The target is an ArnR1-like winged helix-turn-helix domain-containing protein from Metallosphaera.

Target sequence: MTTKRRGKLEIYLDILSICAMGGKKTEIMYRANLSYDLLNKYLNDLEQNGFIVTTGNLRCLTDKGQRLLDLLVKRENVRKEVEDLEFRISMMTSRAGSLKEIEISKIN

Starting nanobody, numbered sequentially along the chain: QLQLVESGGGLVQAGGSMRLSCAASRNINNQIMGWHRQAPGKQRELVAKIPDGDAWMADSVKGRFTISRDNTKNTVYLQMNSLKVEDTAVYYCAAFGQLEIGGYWGQGTQVTVSS

Folding the sequences together gives this model.
């Protein structure tokens, strides 16, 4: 088990992505890697705030839920860009990174 | 980037039939494909989806609508029979995959069922 845990918004992203095409509760639990209790807490929060609705046995996005998903996708893309920049900066500011940066440059 | 383009919408009398098509710009084999609809003043609702396995249909359209896919043509269809006035909506094609963040939506095609 990794020591890095998802924050609330990352869990919302996972759940809402599954709900975009309708998600059964068990499917969401498995695909979003959530315990039963935590799943119920998040589903209740999302439904009470109007982001999902239950249609039959599926949890589906509302219009509000789709707008939130769009924002979370954008946020995740920006987060990945920041992580890439941080990695590149780390490579340049370490003693090993400076040597590797020069070597990669000369190959091109 | 996957682009989806719906076609086949228009005006039809109640009791009539209509077939919607959704053309994808690339391979759809790994996508869950589906149709949503949004009537004026209502929330968007899932109407039908077709993953790699069995198709799913909303109770409100079960027995009247049929979803199918042709992966060789990168196309998904929605056959709508016994149309009712309450089926009037903009119909959107959508694609979602497990390996991609978010999903893809078409621009929608209007279906109007007159009495």
């Amino acid at each position: 088990m990794t020591t890095k845990r998802r924050g609330k918004l990352e869990i919302y992203l996972d759940i809402l992505s599954i709900c975009a095409m309708g998600g059964k509760k068990t499917e969401i639990m498995y695909r979003a890697n959530l315990s039963y209790d935590l799943l119920n807490k998040y589903l209740n929060d999302l439904e009470q705030n109007g982001f999902i609705v239950t249609t039959g046995n599926l949890r589906c996005l509302t219009d509000k839920g789709q707008r939130l998903l769009d924002l979370l996708v954008k946020r995740e893309n920006v987060r990945k860009e920041v992580e890439d920049l941080e990695f590149r900066i780390s490579m340049m500011t370490s003693r090993a990174g400076s040597l590797k940066e020069i070597e990669i440059s000369k190959i091109n | 980037q996957l682009q989806l383009v719906e076609s086949g919408g228009g005006l039809v009398q109640a009791g009539g039939s209509m077939r919607l098509s959704c053309a994808a710009s690339r391979n759809i084999n790994n996508q869950i494909m589906g149709w949503h609809r949004q009537a004026p003043g209502k929330q968007r609702e899932l109407v039908a989806k077709i993953p790699d396995g069995d198709a799913w249909m909303a109770d409100s359209v079960k027995g009247r609508f049929t979803i199918s896919r042709d992966n060789t043509k990168n196309t998904v269809y929605l056959q709508m029979n016994s149309l009712k006035v309450e089926d009037t909506a903009v119909y959107y094609c959508a694609a979602f995959g497990q390996l991609e963040i978010g999903g893809y939506w078409g621009q929608g095609t209007q279906v109007t069922v007159s009495s």

Every structure and binding effect described here is inferred by computation, not measured.

Problem: What happens when the starting nanobody receives P51E/F96L/G103I, in CDR2 and CDR3?

Solution: The predicted effect is strongly positive, and this design becomes the current lead. The starting nanobody cannot be placed reliably on the target. Now L96 rests against target S17 and M21, and I103 against target S17, A20 and L69, while E51 has no consistent partner. Aliphatic side chains plausibly suit this largely nonpolar helical surface, though the mutations share the credit.

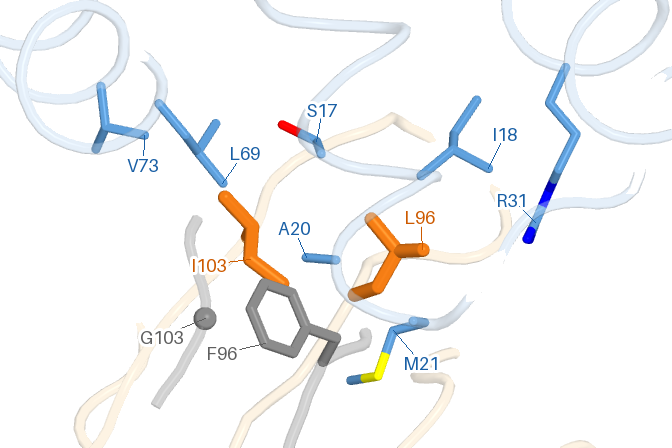
F96L/G103I near target S17, A20, M21 and L69, with old side chains gray, new ones orange and target residues blue. Dashes in these pictures mark polar contacts in a single prediction; the text follows the consensus of the predictions, so the two can differ.

Problem: How does the current lead respond to I32S/W56Y/Q98L, one mutation in each CDR?

Solution: This step has a strongly negative predicted effect. Y56 loses the tryptophan's contact with target L58, and binder W105 leaves target A20. S32 only grazes target M21, as L98 does target R31. Binder I103 gains target M21, but binder E51 sits near the similarly charged target E27. Lost packing and repulsion may both contribute.

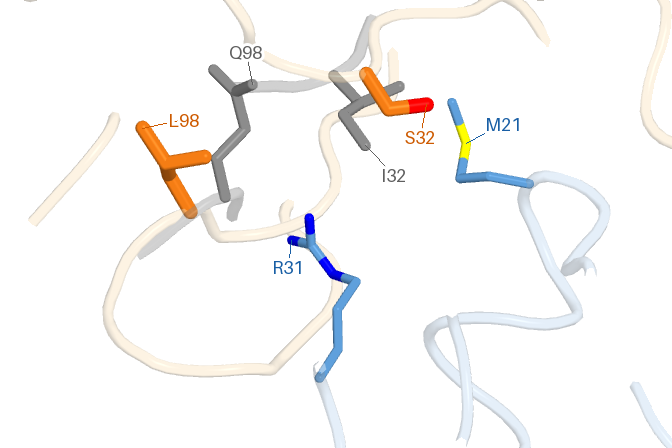
I32S/Q98L beside target M21 and R31.

Problem: What comes of A94K/Q98D/I101Y, all in CDR3?

Solution: The predicted effect is strongly negative, leaving no reliable binding mode. In the current lead, A94 meets target M21, Q98 brushes target R31, and I101 lies against target D14, I18 and R31. A long, charged lysine may fit poorly beside methionine, and tyrosine may be too bulky at 101.

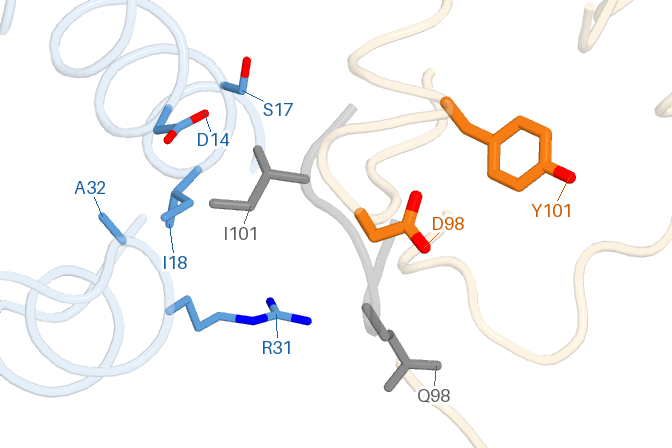
I101Y/Q98D overlaid on the current lead's pose, with target D14, I18 and R31.

Problem: What if CDR1 takes an acid and CDR3 takes two rings, in I32D/A94W/I101H?

Solution: In the prediction, the effect is strongly negative. No dependable pose remains, so explanations are tentative. Tryptophan could crowd target M21 where alanine fits, histidine brings polarity toward target I18, and aspartate replaces an isoleucine that lightly touches target M21 and R31.

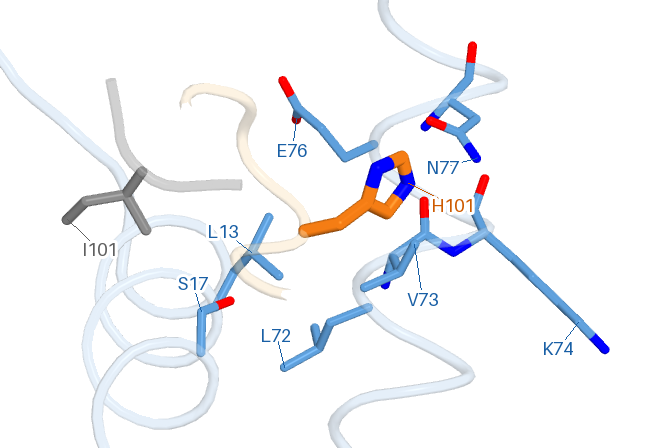
I101H overlaid on the current lead's pose, with target L13, S17, V73 and E76.

Problem: How does K49Y/G97W/Q98E, spanning CDR2 and CDR3, fare?

Solution: Its predicted effect is large and negative, and the binder's placement becomes uncertain. In the current lead, K49 lies along target M21 and hydrogen bonds to the backbone of target M21 and G22, which a rigid tyrosine may be unable to copy. G97 and Q98 only skim target R31, but replacing glycine could also reshape the loop.

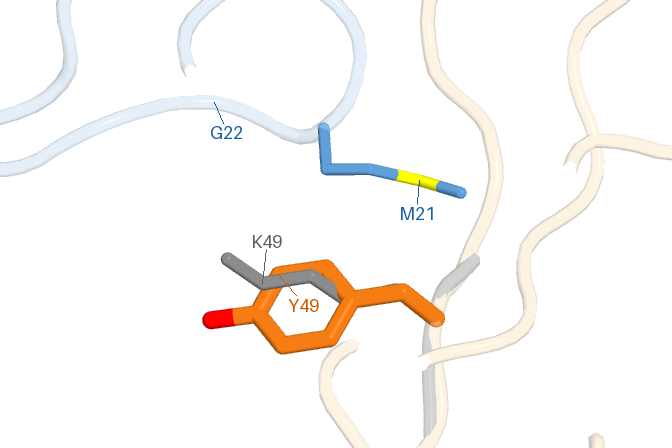
K49Y superimposed on the current lead's pose, beside target M21 and G22.

Problem: What follows from the more polar side chains of W56R/L96Y/I103T?

Solution: A strongly negative effect is predicted, with no trustworthy pose. This step replaces W56 against target L58, L96 against target S17 and M21, and I103 against target S17, A20 and L69. Polar groups are costly to bury without partners, which may explain the result.

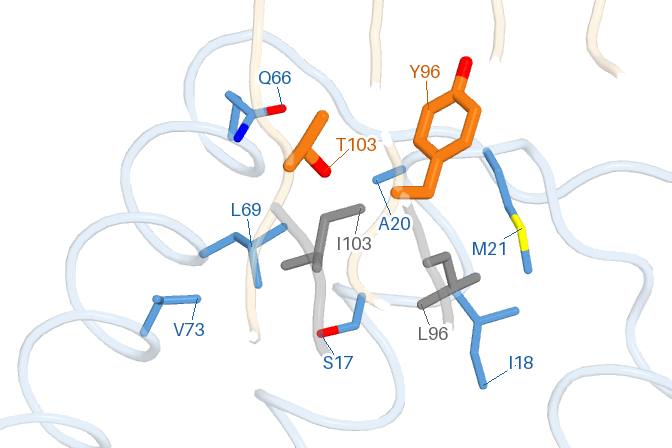
L96Y/I103T with target S17, A20, M21 and L69.

Problem: What does G34S/I103V do to the current lead?

Solution: The predicted effect is strongly negative, and the complex is no longer well defined. G34 in CDR1 just reaches target M21, so there may be little room for a side chain. Valine shortens the residue spanning target S17, A20 and L69. Either mutation could be responsible.

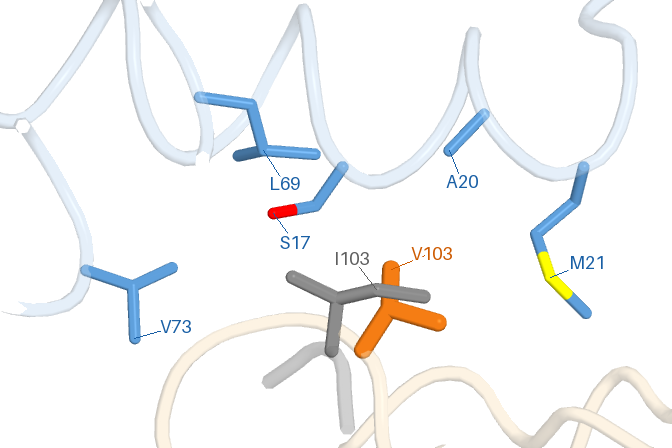
I103V near target S17, A20 and L69.

Problem: How does I32L/E100D/I101L, in CDR1 and CDR3, compare with the current lead?

Solution: The predicted effect is roughly neutral, and the current lead is kept. L32 sits more firmly against target M21, L101 adds target A32 to target D14, I18 and R31, and D100 gives up a faint contact with target M1. Binder E51 forms a salt bridge with target R31, and binder I103 gains target M21 and a backbone hydrogen bond to target S17. However, binder L96 loses target M21 and binder W105 loses target A20, so the gains and losses may cancel.

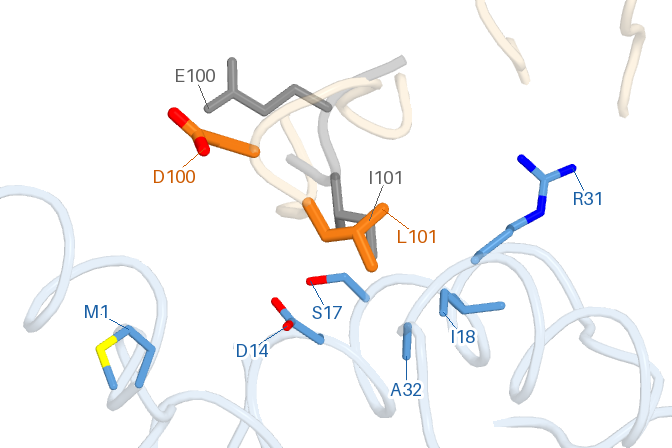
I101L/E100D with target M1, D14, I18, R31 and A32.

Problem: What does W56Y/M57Y/G97A, in CDR2 and CDR3, bring about?

Solution: The effect is predicted to be negative. Y56 still lies against target L58, position 57 has no regular partner before or after, and A97 loses only a light touch on target R31. Binder E51 even gains a salt bridge with that arginine, so the contacts do not readily explain the decline.

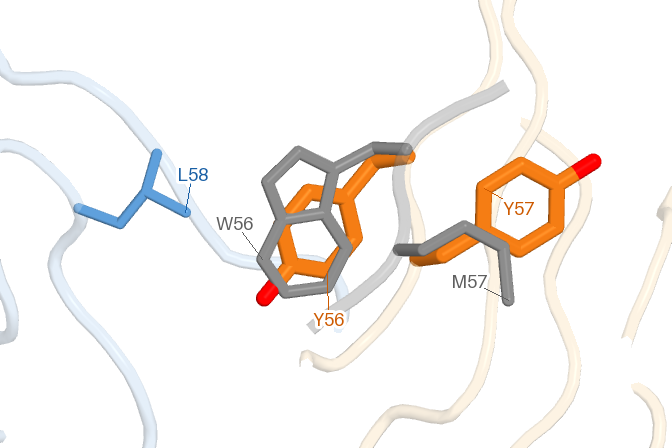
W56Y/M57Y beside target L58.

Problem: What happens when three isoleucines change together, in I32E/I101E/I103S?

Solution: The step is strongly negative in its predicted effect and yields no credible pose. Glutamate at 101 would put charge near nonpolar target I18 and acidic target D14, while serine at 103 offers little surface to target A20 and L69. The looser contacts of I32 are also at stake.

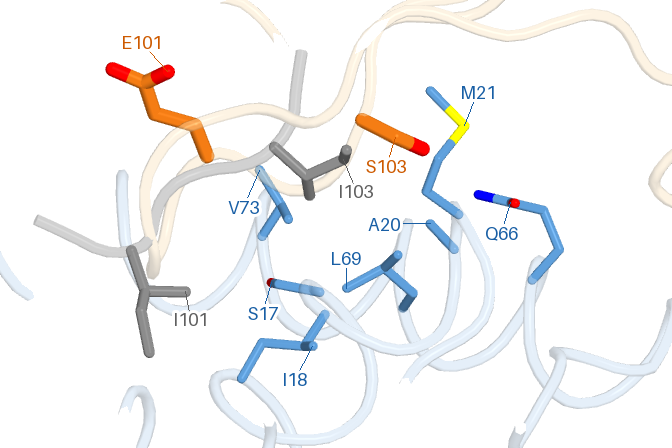
I103S/I101E with target S17, I18, A20 and L69.

Problem: Where does I32G/G97K/I103M take the design?

Solution: Its predicted effect is strongly negative, with the binder's position left unresolved. Methionine keeps 103 nonpolar but may not reproduce isoleucine's branched fit against target A20 and L69. Adding a glycine at 32 and removing one at 97, both lightly engaged positions, could also alter the loops.

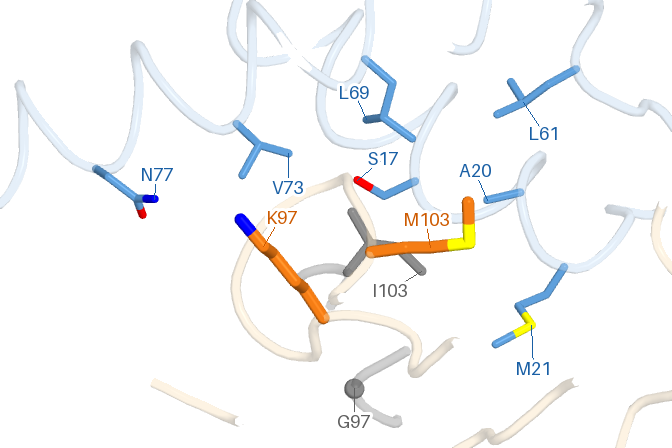
I103M/G97K overlaid on the current lead's pose, with target S17, A20, M21 and L69.

Problem: And what of I32T/G34Y/I103L, in CDR1 and CDR3?

Solution: The computed effect is strongly negative, and no convincing pose emerges. Tyrosine adds a large ring where G34 approaches target M21, and threonine adds polarity nearby. Leucine moves the branch point at 103, but this step cannot show whether that alone is tolerated.

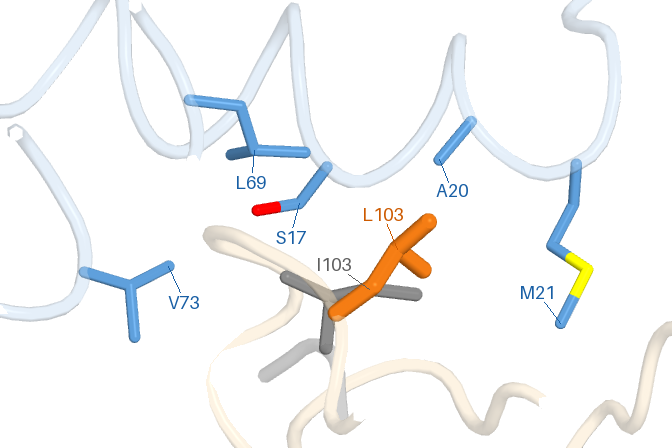
I103L superimposed on the current lead's pose, with target S17, A20, M21 and L69.

Problem: What is the effect of the neighboring CDR3 mutations G97N/Q98L?

Solution: The predicted effect is positive, and both mutations join the current lead. L98 settles against target R31, which glutamine only brushes, while N97 has no lasting contact. Binder I32 now presses on target M21, and binder E51 forms a salt bridge with target R31. Arginine offers both a charged tip and a hydrocarbon stem for packing. Since L98 hardly engages it in I32S/W56Y/Q98L, the fit probably depends on the surrounding residues.

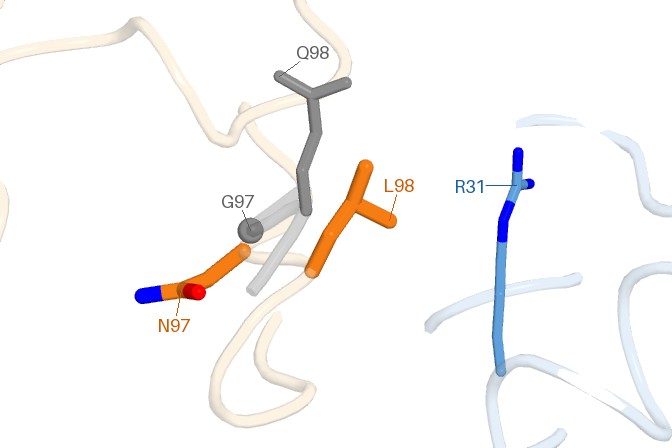
Q98L/G97N beside target R31.

Problem: What happens if two acidic loop residues change, in D54S/E100D?

Solution: The predicted effect is about neutral, so the current lead stays. Position 54 in CDR2 has no regular partner before or after, and shortening E100 in CDR3 removes only a faint contact with target K80.

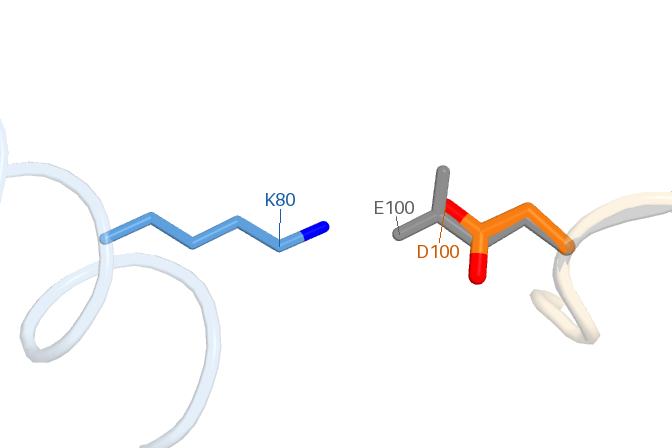
E100D near target K80.

Problem: How does the CDR1 pair N30D/Q31Y play out?

Solution: A negative effect is predicted. Neither position consistently touches the target in either design, yet binder I101 trades target D14, I18 and R31 for target E76 and K80, and binder L98 gains target I18. The cost may therefore arise indirectly, through a rearranged CDR3.

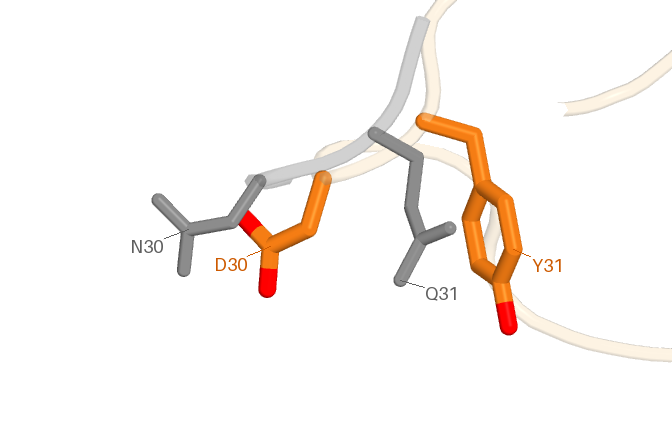
N30D/Q31Y, with no target residue close enough to draw.

Problem: What results from A55I/E100P/G102W, in CDR2 and CDR3?

Solution: This step's predicted effect is positive, and it supplies the new current lead. Where G102 has no stable contact, W102 lies across target V73, E76 and N77. Binder I101 also exchanges target R31 for target A32. The broad indole ring plausibly helps by covering more helix, although I55 and P100, without consistent contacts of their own, could contribute through loop shape.

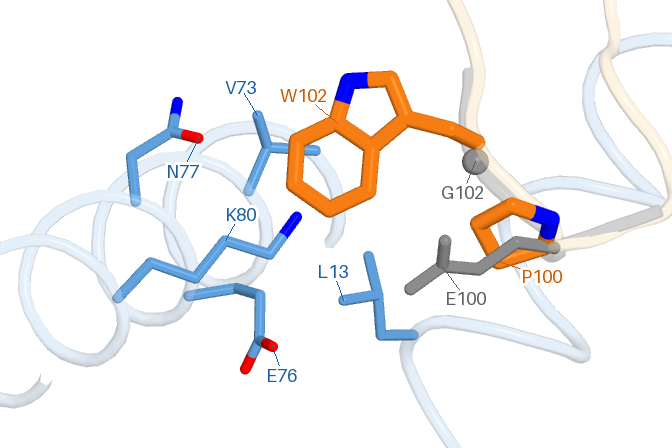
G102W/E100P with target V73, E76, N77 and K80.

Problem: How does the current lead take I32V/A95W/I101V?

Solution: The predicted effect is negative. V32 keeps target M21, and W95, like the alanine, finds no regular partner. V101 retains target D14 and I18 but loses target A32, while binder W102 gains target L13. Shorter reach at 101 or extra bulk at 95 may be the cause.

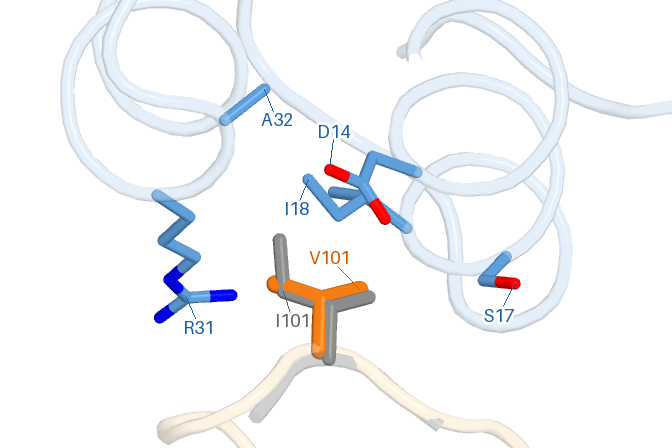
I101V near target D14, I18 and A32.

Problem: What about I101Y/I103V, enlarging one CDR3 side chain and trimming another?

Solution: Here the predicted effect is strongly negative. Y101 keeps target D14 and I18, swaps target A32 for R31, and hydrogen bonds to that arginine's backbone. V103 loses target M21 and L69, binder L98 loses target R31, and binder W105 loses target A20. The added hydrogen bond apparently cannot repay the lost packing.

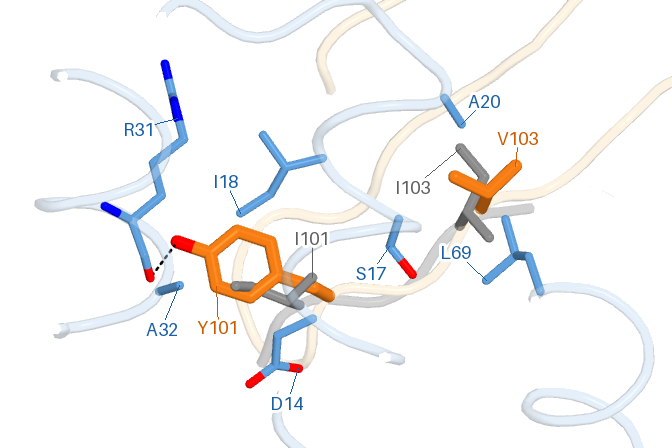
I101Y/I103V with target D14, I18, A20, R31 and L69.

Problem: What does E51Y/W56M do in CDR2?

Solution: It has a strongly negative predicted effect, and the binder can no longer be placed with confidence. Tyrosine cannot make the salt bridge from E51 to target R31, and methionine lacks the flat face that W56 presents to target L58. Either loss may matter.

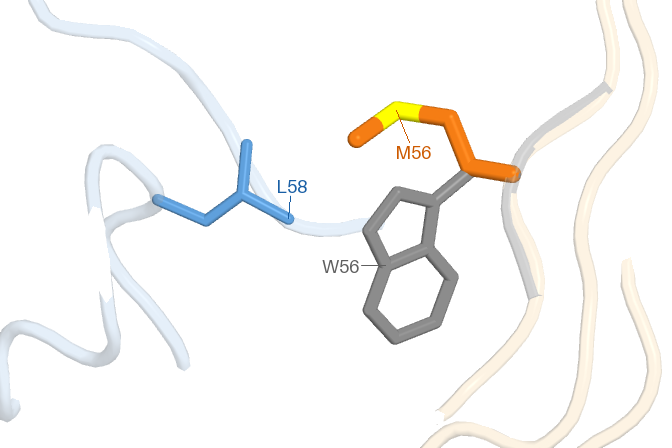
W56M overlaid on the current lead's pose, beside target L58.

The best design overall combines P51E/F96L/G103I, G97N/Q98L and A55I/E100P/G102W. It is predicted to be far better than the start, with a confidently modelled interface.

Final sequence: QLQLVESGGGLVQAGGSMRLSCAASRNINNQIMGWHRQAPGKQRELVAKIEDGDIWMADSVKGRFTISRDNTKNTVYLQMNSLKVEDTAVYYCAALNLLPIWIYWGQGTQVTVSS

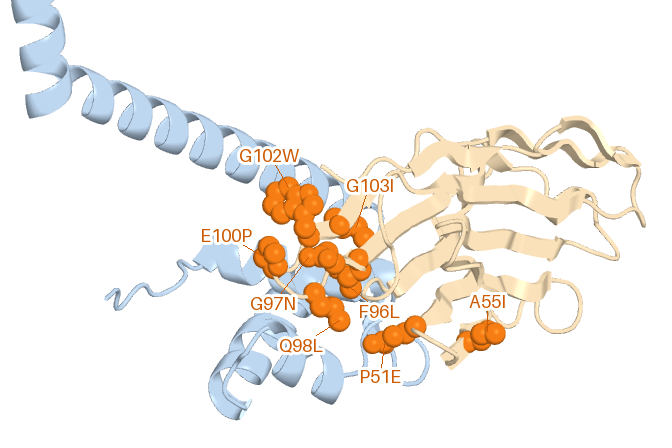
The whole final complex, with the target pale blue, the binder pale orange and side chains that differ from the start as orange spheres.

The predictions favor a close, mostly nonpolar fit around target M21, supplied by binder I32, L46, K49, A94, L96 and I103. In CDR3 they favor leucine at 96, isoleucine or leucine at 101 against target I18 and A32, isoleucine at 103 reaching target L69, and tryptophan at 102 over target V73, E76 and N77. Binder W56 covers target L58, while framework W105 and Q43 meet target A20 and D63, respectively.

Polar groups are favored where they have partners: binder K49 and H36 hydrogen bond to the target backbone from A20 to G22, and binder E51 pairs with target R31, against which binder L98 also rests. Although mutations made together leave individual blame uncertain, the predictions argue against enlarging binder G34 or A94, replacing K49, E51 or W56, and putting shorter, polar or aromatic side chains at 101 or shorter, polar ones at 103.